# A nanobody against a PemK/MazF-family toxin, edit by edit

The surface this nanobody covers is a patchwork. A short helix runs into a loop and then a strand, and a second, longer helix lies alongside. Greasy side chains sit close to charged ones, so a binder has to offer both hydrophobic contact and well-placed polar groups.

The target is a type II toxin-antitoxin system toxin of the PemK/MazF family, from the DPANN group; many toxins of this family cut RNA. The sequence shown may be one domain of it. Every structure here is modelled, and every verdict on binding is a computed estimate that no experiment has checked.

Target sequence: MIKGEVWLVEFPFADGHEQIGTRPVIIIADTKVNICIVVPLTSNLQALRFPYTIEINPSRKNGLREISVALIFQVRAIDKKRLIKKLGKIEMNVLKEIDLMLKNLLDI

Starting nanobody: QVQLVESGGGLVRPGGSLRLSCAASGSVSSLNVAGWYRQAPGKQRELVARIYGNGFIFYADSVKGRFTISRDNAKNAVYLQMNSLKPEDTAVYYCNAFFAGEDAATYWGQGTQVTVSS

Residues are numbered sequentially along each chain. On the target, the first helix contributes L45, Q46, L48 and R49, the loop F50, P51 and Y52, and the strand T53 and E55. The second helix adds N93, E97, L100, M101, K103 and N104.

On the starting nanobody, CDR1 lies near the target's R49, CDR2 spans the loop and the second helix, and CDR3 meets the first helix and E55. Framework residues Y37 and L47 rest against the target's E97, and D61 forms a salt bridge with its K103. Each mutant below is built on the running best at that point.

## Y52H, F98L and T106S

This mutant makes three edits. In CDR2, the binder's Y52 lies against the target's F50 and P51. In CDR3, F98 nestles against L45 and L48, and T106 hydrogen-bonds to E55.

It is a far poorer predicted binder than the starting design, which remains the running best. The model finds no dependable placement for the altered side chains, so there are no new contacts to read. With three edits made together, the blame can't be assigned.

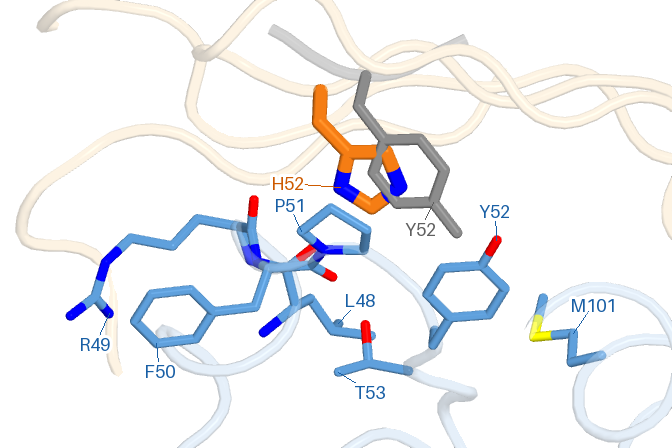
Y52H beside the target's F50, P51 and T53, with the old side chain in gray, the new one in orange and the target's residues in blue. Dashes in these pictures mark polar contacts in a single prediction; a bond that most other predictions lack is treated as absent in the text.

## V33I

V33 sits in CDR1, where it touches the target's R49. The edit keeps the side chain hydrophobic and makes it slightly larger.

The result is a far poorer predicted binder, and V33 stays. No trustworthy pose emerges. The contacts don't explain why so small a change should cost so much.

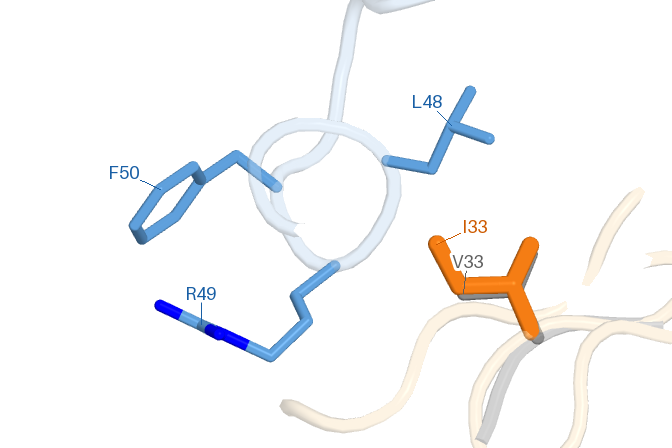
V33I laid onto the earlier design's pose, near the target's L48, R49 and F50.

## Y52F

Here the binder's Y52, against the target's F50 and P51, loses only its hydroxyl group.

This mutant is a poorer predicted binder, though the drop is less severe than a collapse, and the running best is unchanged. F52 still covers F50 and P51 and also reaches T53. What disappears is a salt bridge elsewhere, between the binder's R50 and the target's E97. That loss may account for the decline, since the ring itself keeps its place.

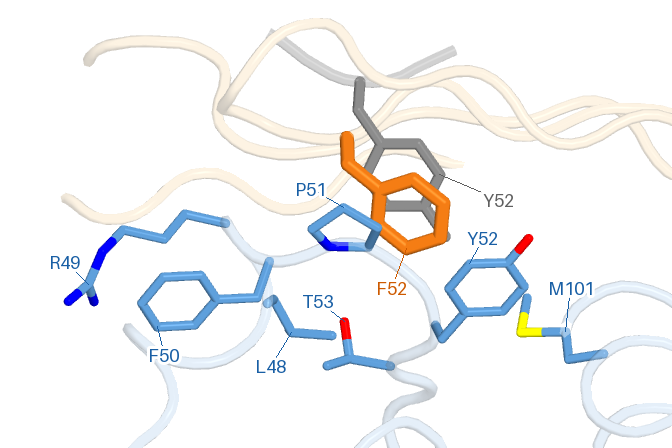
Y52F beside the target's F50, P51 and T53.

## N32A, F56Q and F98Q

Three contact residues change at once. N32 in CDR1 touches the target's R49, F56 in CDR2 rests on P51 and Y52, and F98 in CDR3 covers L45 and L48.

Together the edits give a far poorer predicted binder, and none is kept. The interface can't be modelled with confidence. Two aromatic rings have given way to polar side chains beside largely hydrophobic neighbors, which probably hurts, but the trio doesn't show which edit matters most.

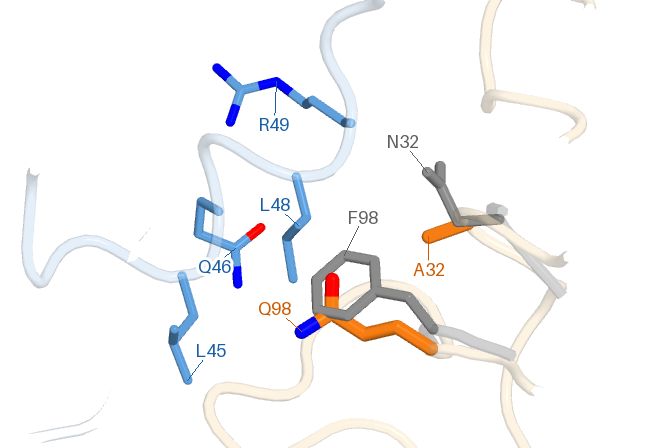
F98Q and N32A near the target's L45, Q46, L48 and R49.

## Y52H

This edit now appears alone. The binder's Y52 again starts out against the target's F50 and P51.

Even by itself, Y52H is a far poorer predicted binder, so tyrosine stays. The predicted complex loses its definition. Histidine has a smaller, more polar ring, which may be a weaker partner for phenylalanine and proline.

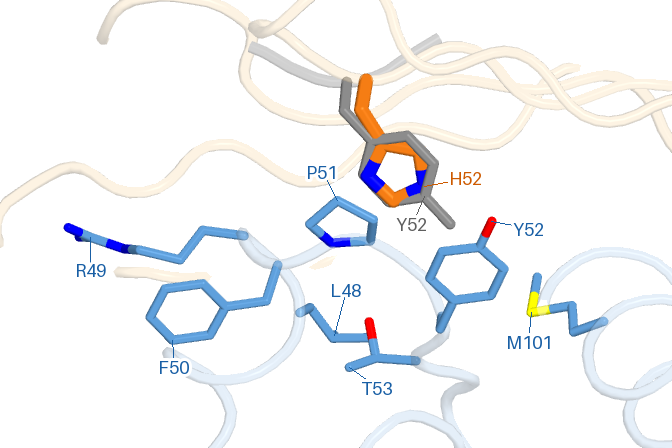
Y52H on its own, beside the target's F50, P51 and T53.

## Y52L

Leucine replaces the same tyrosine, keeping a hydrophobic side chain against the target's F50 and P51 but giving up the aromatic ring.

It too is a far poorer predicted binder, and the starting design stands. No reliable contacts can be listed. Hydrophobicity alone seems not to be enough here; the likely missing ingredient is the broad, flat ring.

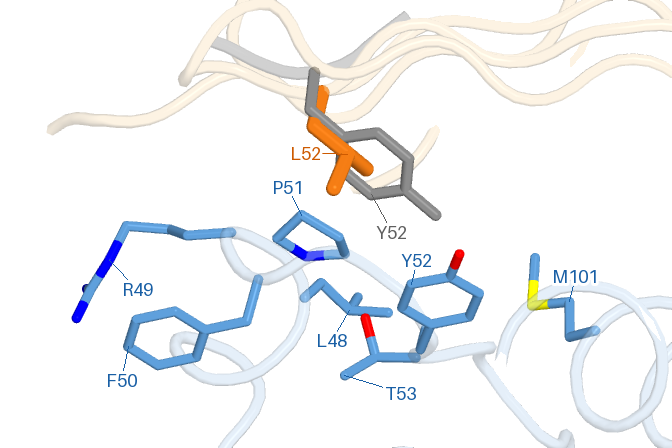
Y52L laid onto the earlier design's pose, beside the target's F50, P51 and T53.

## N54D, A100Y and A104E

The binder's N54, in CDR2, only grazes the target's P51. In CDR3, A100 makes a hydrogen bond from its backbone to Q46, while A104 lightly brushes L45 and Q46.

The triple mutant is a far poorer predicted binder and is set aside. Its pose is too uncertain to interpret. Two new negative charges and a bulky ring arrive together, so their effects can't be separated.

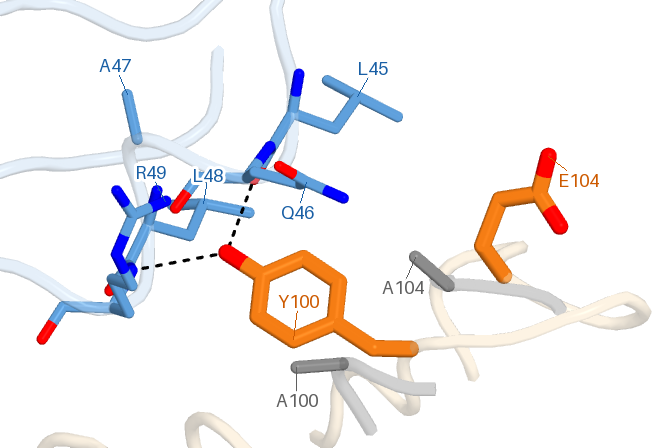
A100Y and A104E near the target's L45, Q46, L48 and R49.

## F58Y

F58, in CDR2, meets the second helix at the target's L100, M101 and N104. The edit adds a single hydroxyl group to its ring.

That makes a far poorer predicted binder, and F58 is retained. The contacts can no longer be placed with confidence. A plausible reason is that the added polar group is unwelcome beside leucine and methionine.

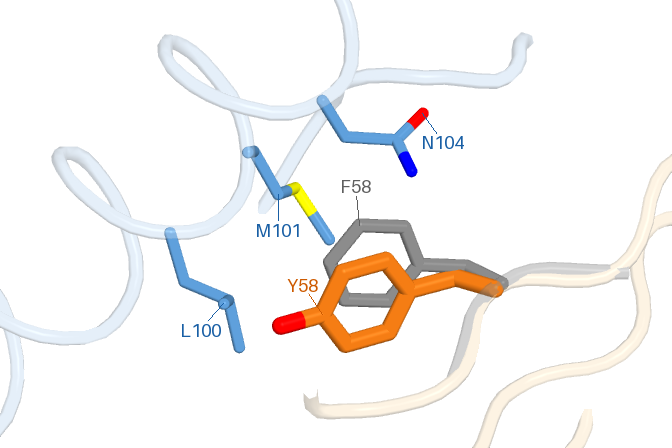
F58Y laid onto the earlier design's pose, facing the target's L100, M101 and N104.

## Y52R

The binder's Y52 is exchanged for arginine, so a long, positively charged chain stands in for the ring against the target's F50 and P51.

Again the mutant is a far poorer predicted binder, and the running best doesn't move. The model offers no settled arrangement. Arginine brings charge to a hydrophobic contact, which probably counts against it.

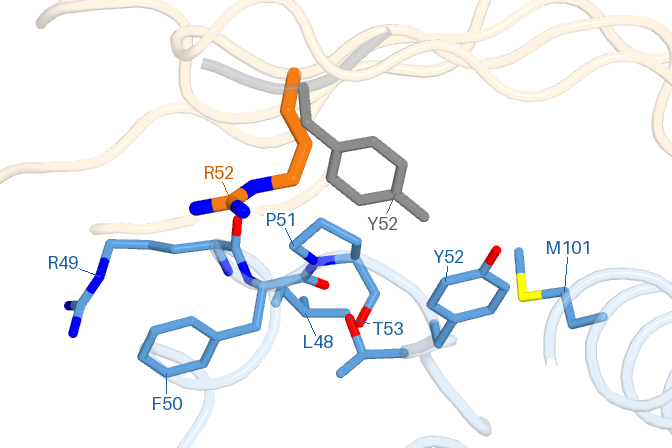
Y52R laid onto the earlier design's pose, beside the target's F50, P51 and T53.

## V33Q

This edit returns to CDR1, where V33 touches the target's R49. Glutamine is longer and, unlike valine, can form hydrogen bonds through its side chain.

V33Q is a better predicted binder and becomes the running best, so Q33 is carried forward. Its side chain hydrogen-bonds to the backbone of the target's L48 and to T53, and also rests against L48. Nearby, the binder's Y52 gains a hydrogen bond to the backbone of T53, while R50 loses one there and F56 leaves P51. The new polar contacts at position 33 are the likeliest source of the gain.

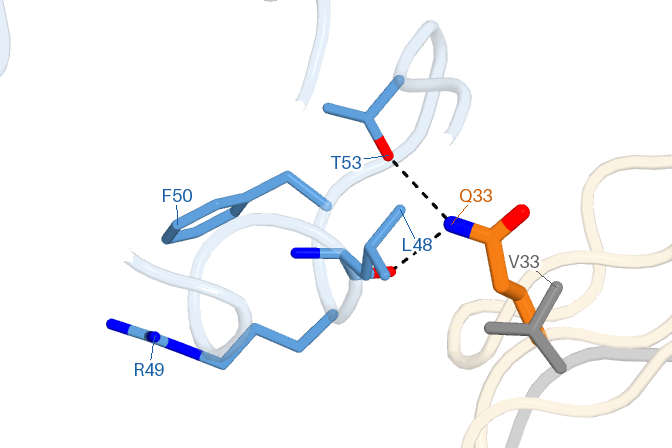
V33Q near the target's L48, R49, F50 and T53.

## F98L, G101H and A104Y

All three edits fall in CDR3. In the Q33 design, F98 covers the target's L45, L48 and R49, G101 makes a backbone hydrogen bond to Q46, and A104 lightly touches L45 and Q46.

The combination is a far poorer predicted binder, leaving the Q33 design in front. No dependable interface remains to examine. The loop loses one ring and gains two others, so the cause stays open.

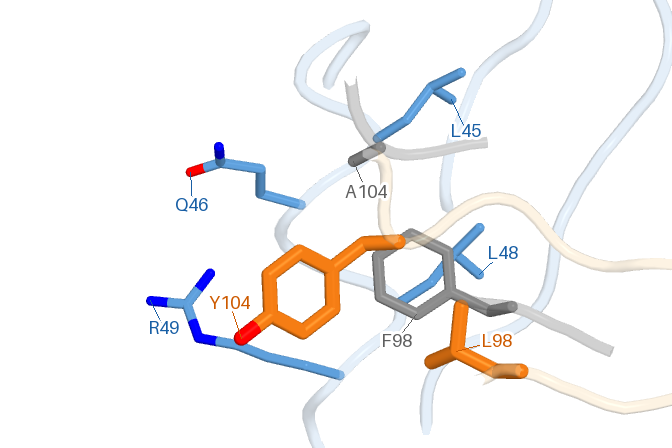
F98L and A104Y near the target's L45, Q46, L48 and R49.

## N32A, F56Q and F98Q with Q33 in place

The earlier trio is now tried on the Q33 design. N32 still touches the target's R49, F56 now touches only Y52, and F98 covers L45, L48 and R49.

The outcome is another far poorer predicted binder, and none of the three edits is adopted. As before, the pose can't be trusted. Q33 evidently doesn't rescue the combination, though the individual contributions remain hidden.

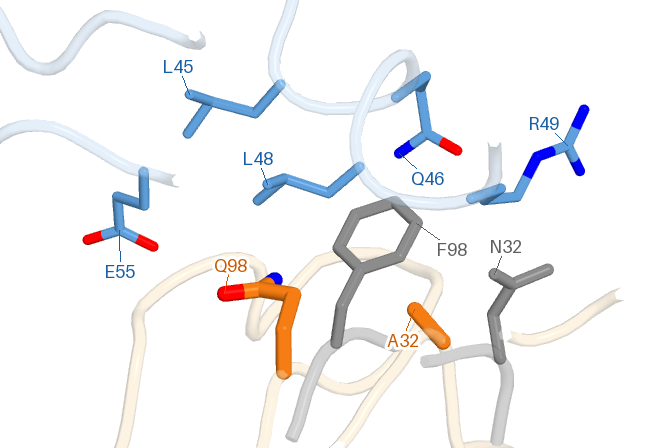
F98Q and N32A in the Q33 design, near the target's L45, Q46, L48, R49 and E55.

## F58M, F98W and A104G

F58 begins against the target's L100, M101 and N104. F98 lies on L45, L48 and R49, and A104 has only slight contact with L45 and Q46.

This mutant is a better predicted binder, so M58, W98 and G104 join Q33 in the running best. M58 holds the same three contacts as phenylalanine did. W98 touches Q46, L48 and R49, while G104 just grazes L45. Elsewhere, A105 meets I67 and T106 adds a backbone hydrogen bond to E55, but Q33 no longer rests against L48 and the binder's Y52 leaves F50. The larger aromatic surface of tryptophan may help, but the credit belongs to the trio.

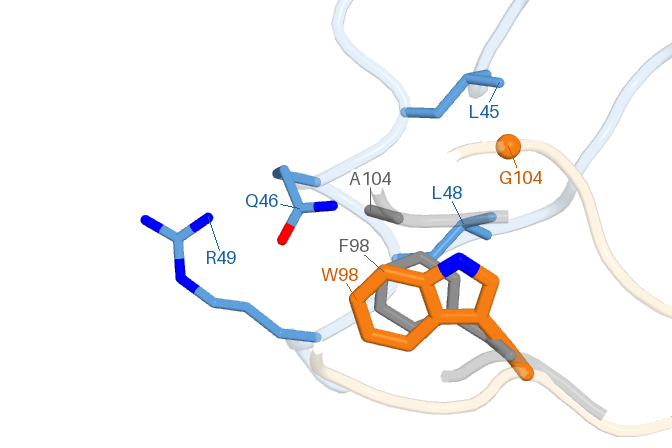
F98W and A104G near the target's L45, Q46, L48 and R49.

## F56L

F56, in CDR2, touches the target's Y52. Leucine is smaller and has no ring, but it is still hydrophobic.

F56L is a better predicted binder, and L56 enters the running best. The new side chain keeps its contact with the target's Y52. The binder's M58 now reaches that tyrosine too, while giving up L100. Leucine's smaller size may leave room for this shared contact.

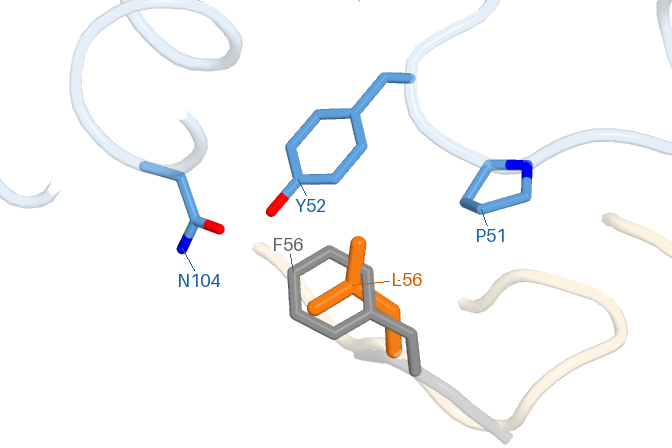
F56L near the target's P51, Y52 and N104.

## W98R, E102S and G104A

W98 covers the target's Q46, L48 and R49. E102 makes a backbone hydrogen bond to Q46, and G104 barely meets L45.

The mutant is a far poorer predicted binder, and the running best keeps all three original residues. The whole pose shifts. R98 hydrogen-bonds to the backbone of E55, S102 lightly touches N57, and A104 makes a backbone hydrogen bond to N93. The binder's M58 regains L100, but Q33 loses its bond to T53, Y52 loses its bond to the T53 backbone, and N54 leaves P51. Losing tryptophan's aromatic surface may contribute, though the edits can't be separated.

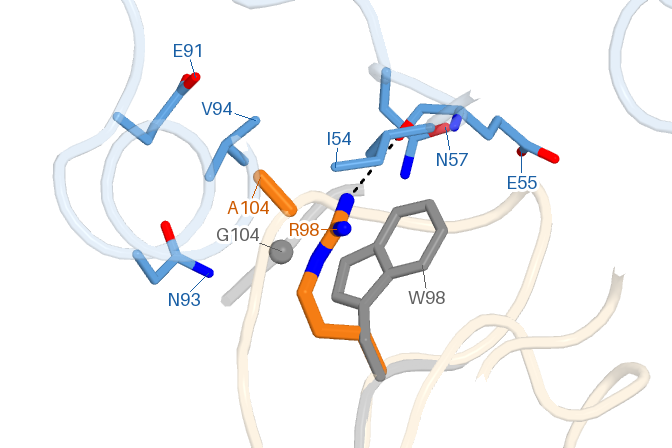
W98R and G104A in the new pose with the old binder laid onto it, near the target's E55, N57, E91 and N93.

## Q33Y, Y52M and M58H

These edits span CDR1 and CDR2. Q33 hydrogen-bonds to the backbone of the target's L48 and to T53. The binder's Y52 rests on P51 and Y52 and bonds to the backbone of T53, and M58 touches Y52, M101 and N104.

Together they make a far poorer predicted binder, and none is carried forward. No firm pose replaces the old one. Three established contact points are disturbed at once, so no single edit can be blamed.

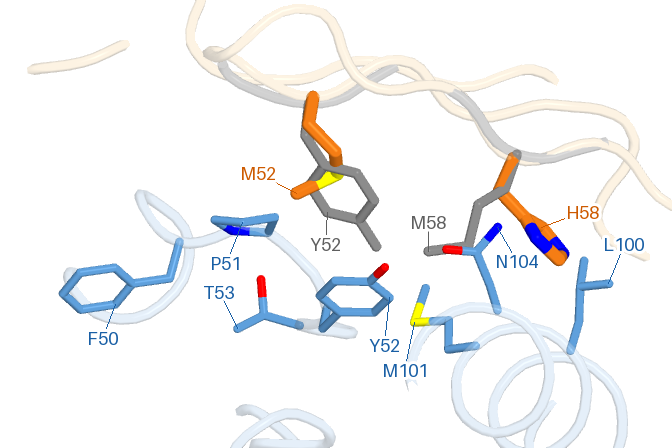
M58H and Y52M laid onto the earlier design's pose, near the target's P51, Y52, T53, M101 and N104.

## Y52F with L56 and M58 in place

The binder's Y52 now touches the target's P51 and Y52 and hydrogen-bonds to the backbone of T53. Phenylalanine can't make that bond through its side chain.

This time the mutant is about as good a predicted binder as the running best, which keeps its tyrosine. F52 stays on P51 and Y52 and adds M101, while M58 trades Y52 for L100. The extra hydrophobic contact may offset the lost hydrogen bond.

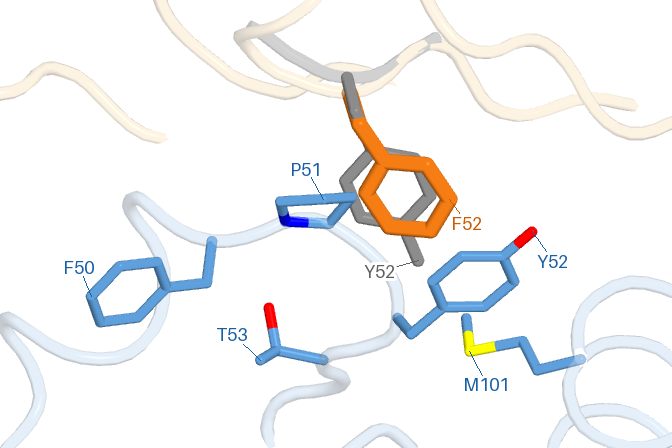
Y52F in the later design, near the target's F50, P51, Y52, T53 and M101.

## T106R

T106, in CDR3, contacts the target's E55 and hydrogen-bonds to it through both backbone and side chain. Arginine offers a positive charge to that glutamate.

T106R is nevertheless a far poorer predicted binder, so T106 stays. R106 does form a salt bridge with E55, and R50 regains one with E97 while touching M101. Against that, T106's hydrogen bonds vanish, Q44 leaves N93 and A105 leaves I67. The contacts don't fully explain so large a drop; arginine's much greater size may be part of it.

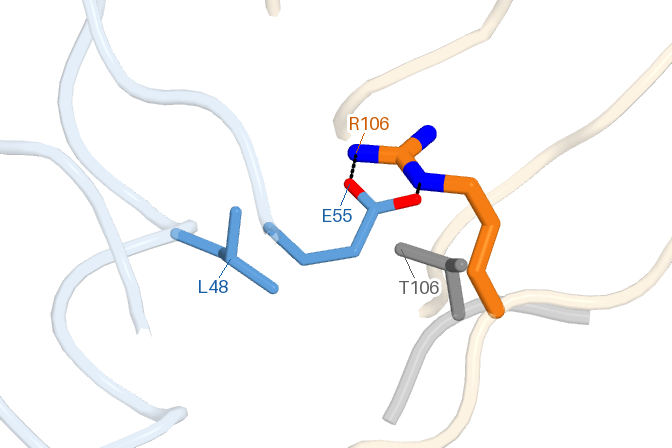
T106R near the target's L48 and E55.

## The final design

The overall best is the design that took in F56L. It differs from the start by V33Q, F56L, F58M, F98W and A104G, and is a far better predicted binder than the starting nanobody.

Final nanobody: QVQLVESGGGLVRPGGSLRLSCAASGSVSSLNQAGWYRQAPGKQRELVARIYGNGLIMYADSVKGRFTISRDNAKNAVYLQMNSLKPEDTAVYYCNAWFAGEDGATYWGQGTQVTVSS

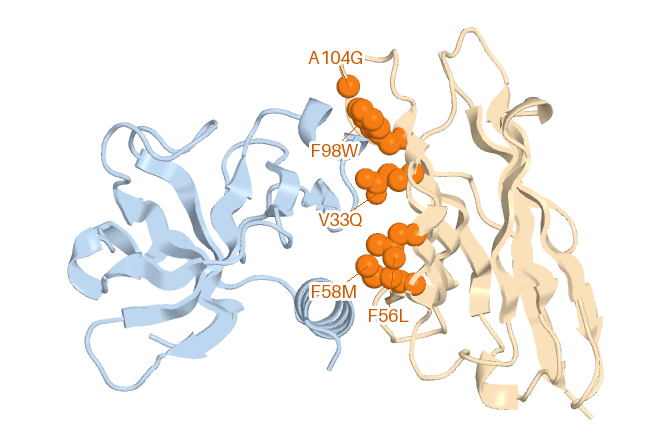
The whole final complex, with the target in pale blue, the binder in pale orange and the side chains that differ from the start as orange spheres.

## What this target wants from a binder

The predictions favor a polar side chain at binder position 33, where glutamine can hydrogen-bond to the target's L48 backbone and T53. Isoleucine fares badly there alone, and tyrosine fails only in company.

Position 52 calls for a large aromatic ring over the target's loop. Tyrosine is the safest choice. Phenylalanine costs something in the starting design but almost nothing in the later one, while histidine, leucine and arginine each fail alone.

At 56, leucine is favored over phenylalanine beside the target's Y52; glutamine there fails only alongside other edits. Position 58 suits a hydrophobic side chain facing the second helix. Tyrosine fails alone, while methionine's benefit is known only as part of a trio.

In CDR3, position 98 appears to want a broad aromatic residue against the first helix, with tryptophan in the best design. Leucine, glutamine and arginine all sit in failed combinations, so that lesson is less certain. Position 104 seems to suit something small, again judged only from combined edits. At 106, threonine's hydrogen bonds to the target's E55 are worth keeping, and a salt bridge from arginine is no substitute.

The framework contacts to the target's N93, E97 and K103 were never edited, so they are best left alone until tested. Above all, the predictions warn against putting charge in place of the ring at 52, and against assuming that one attractive new contact will pay for several lost ones.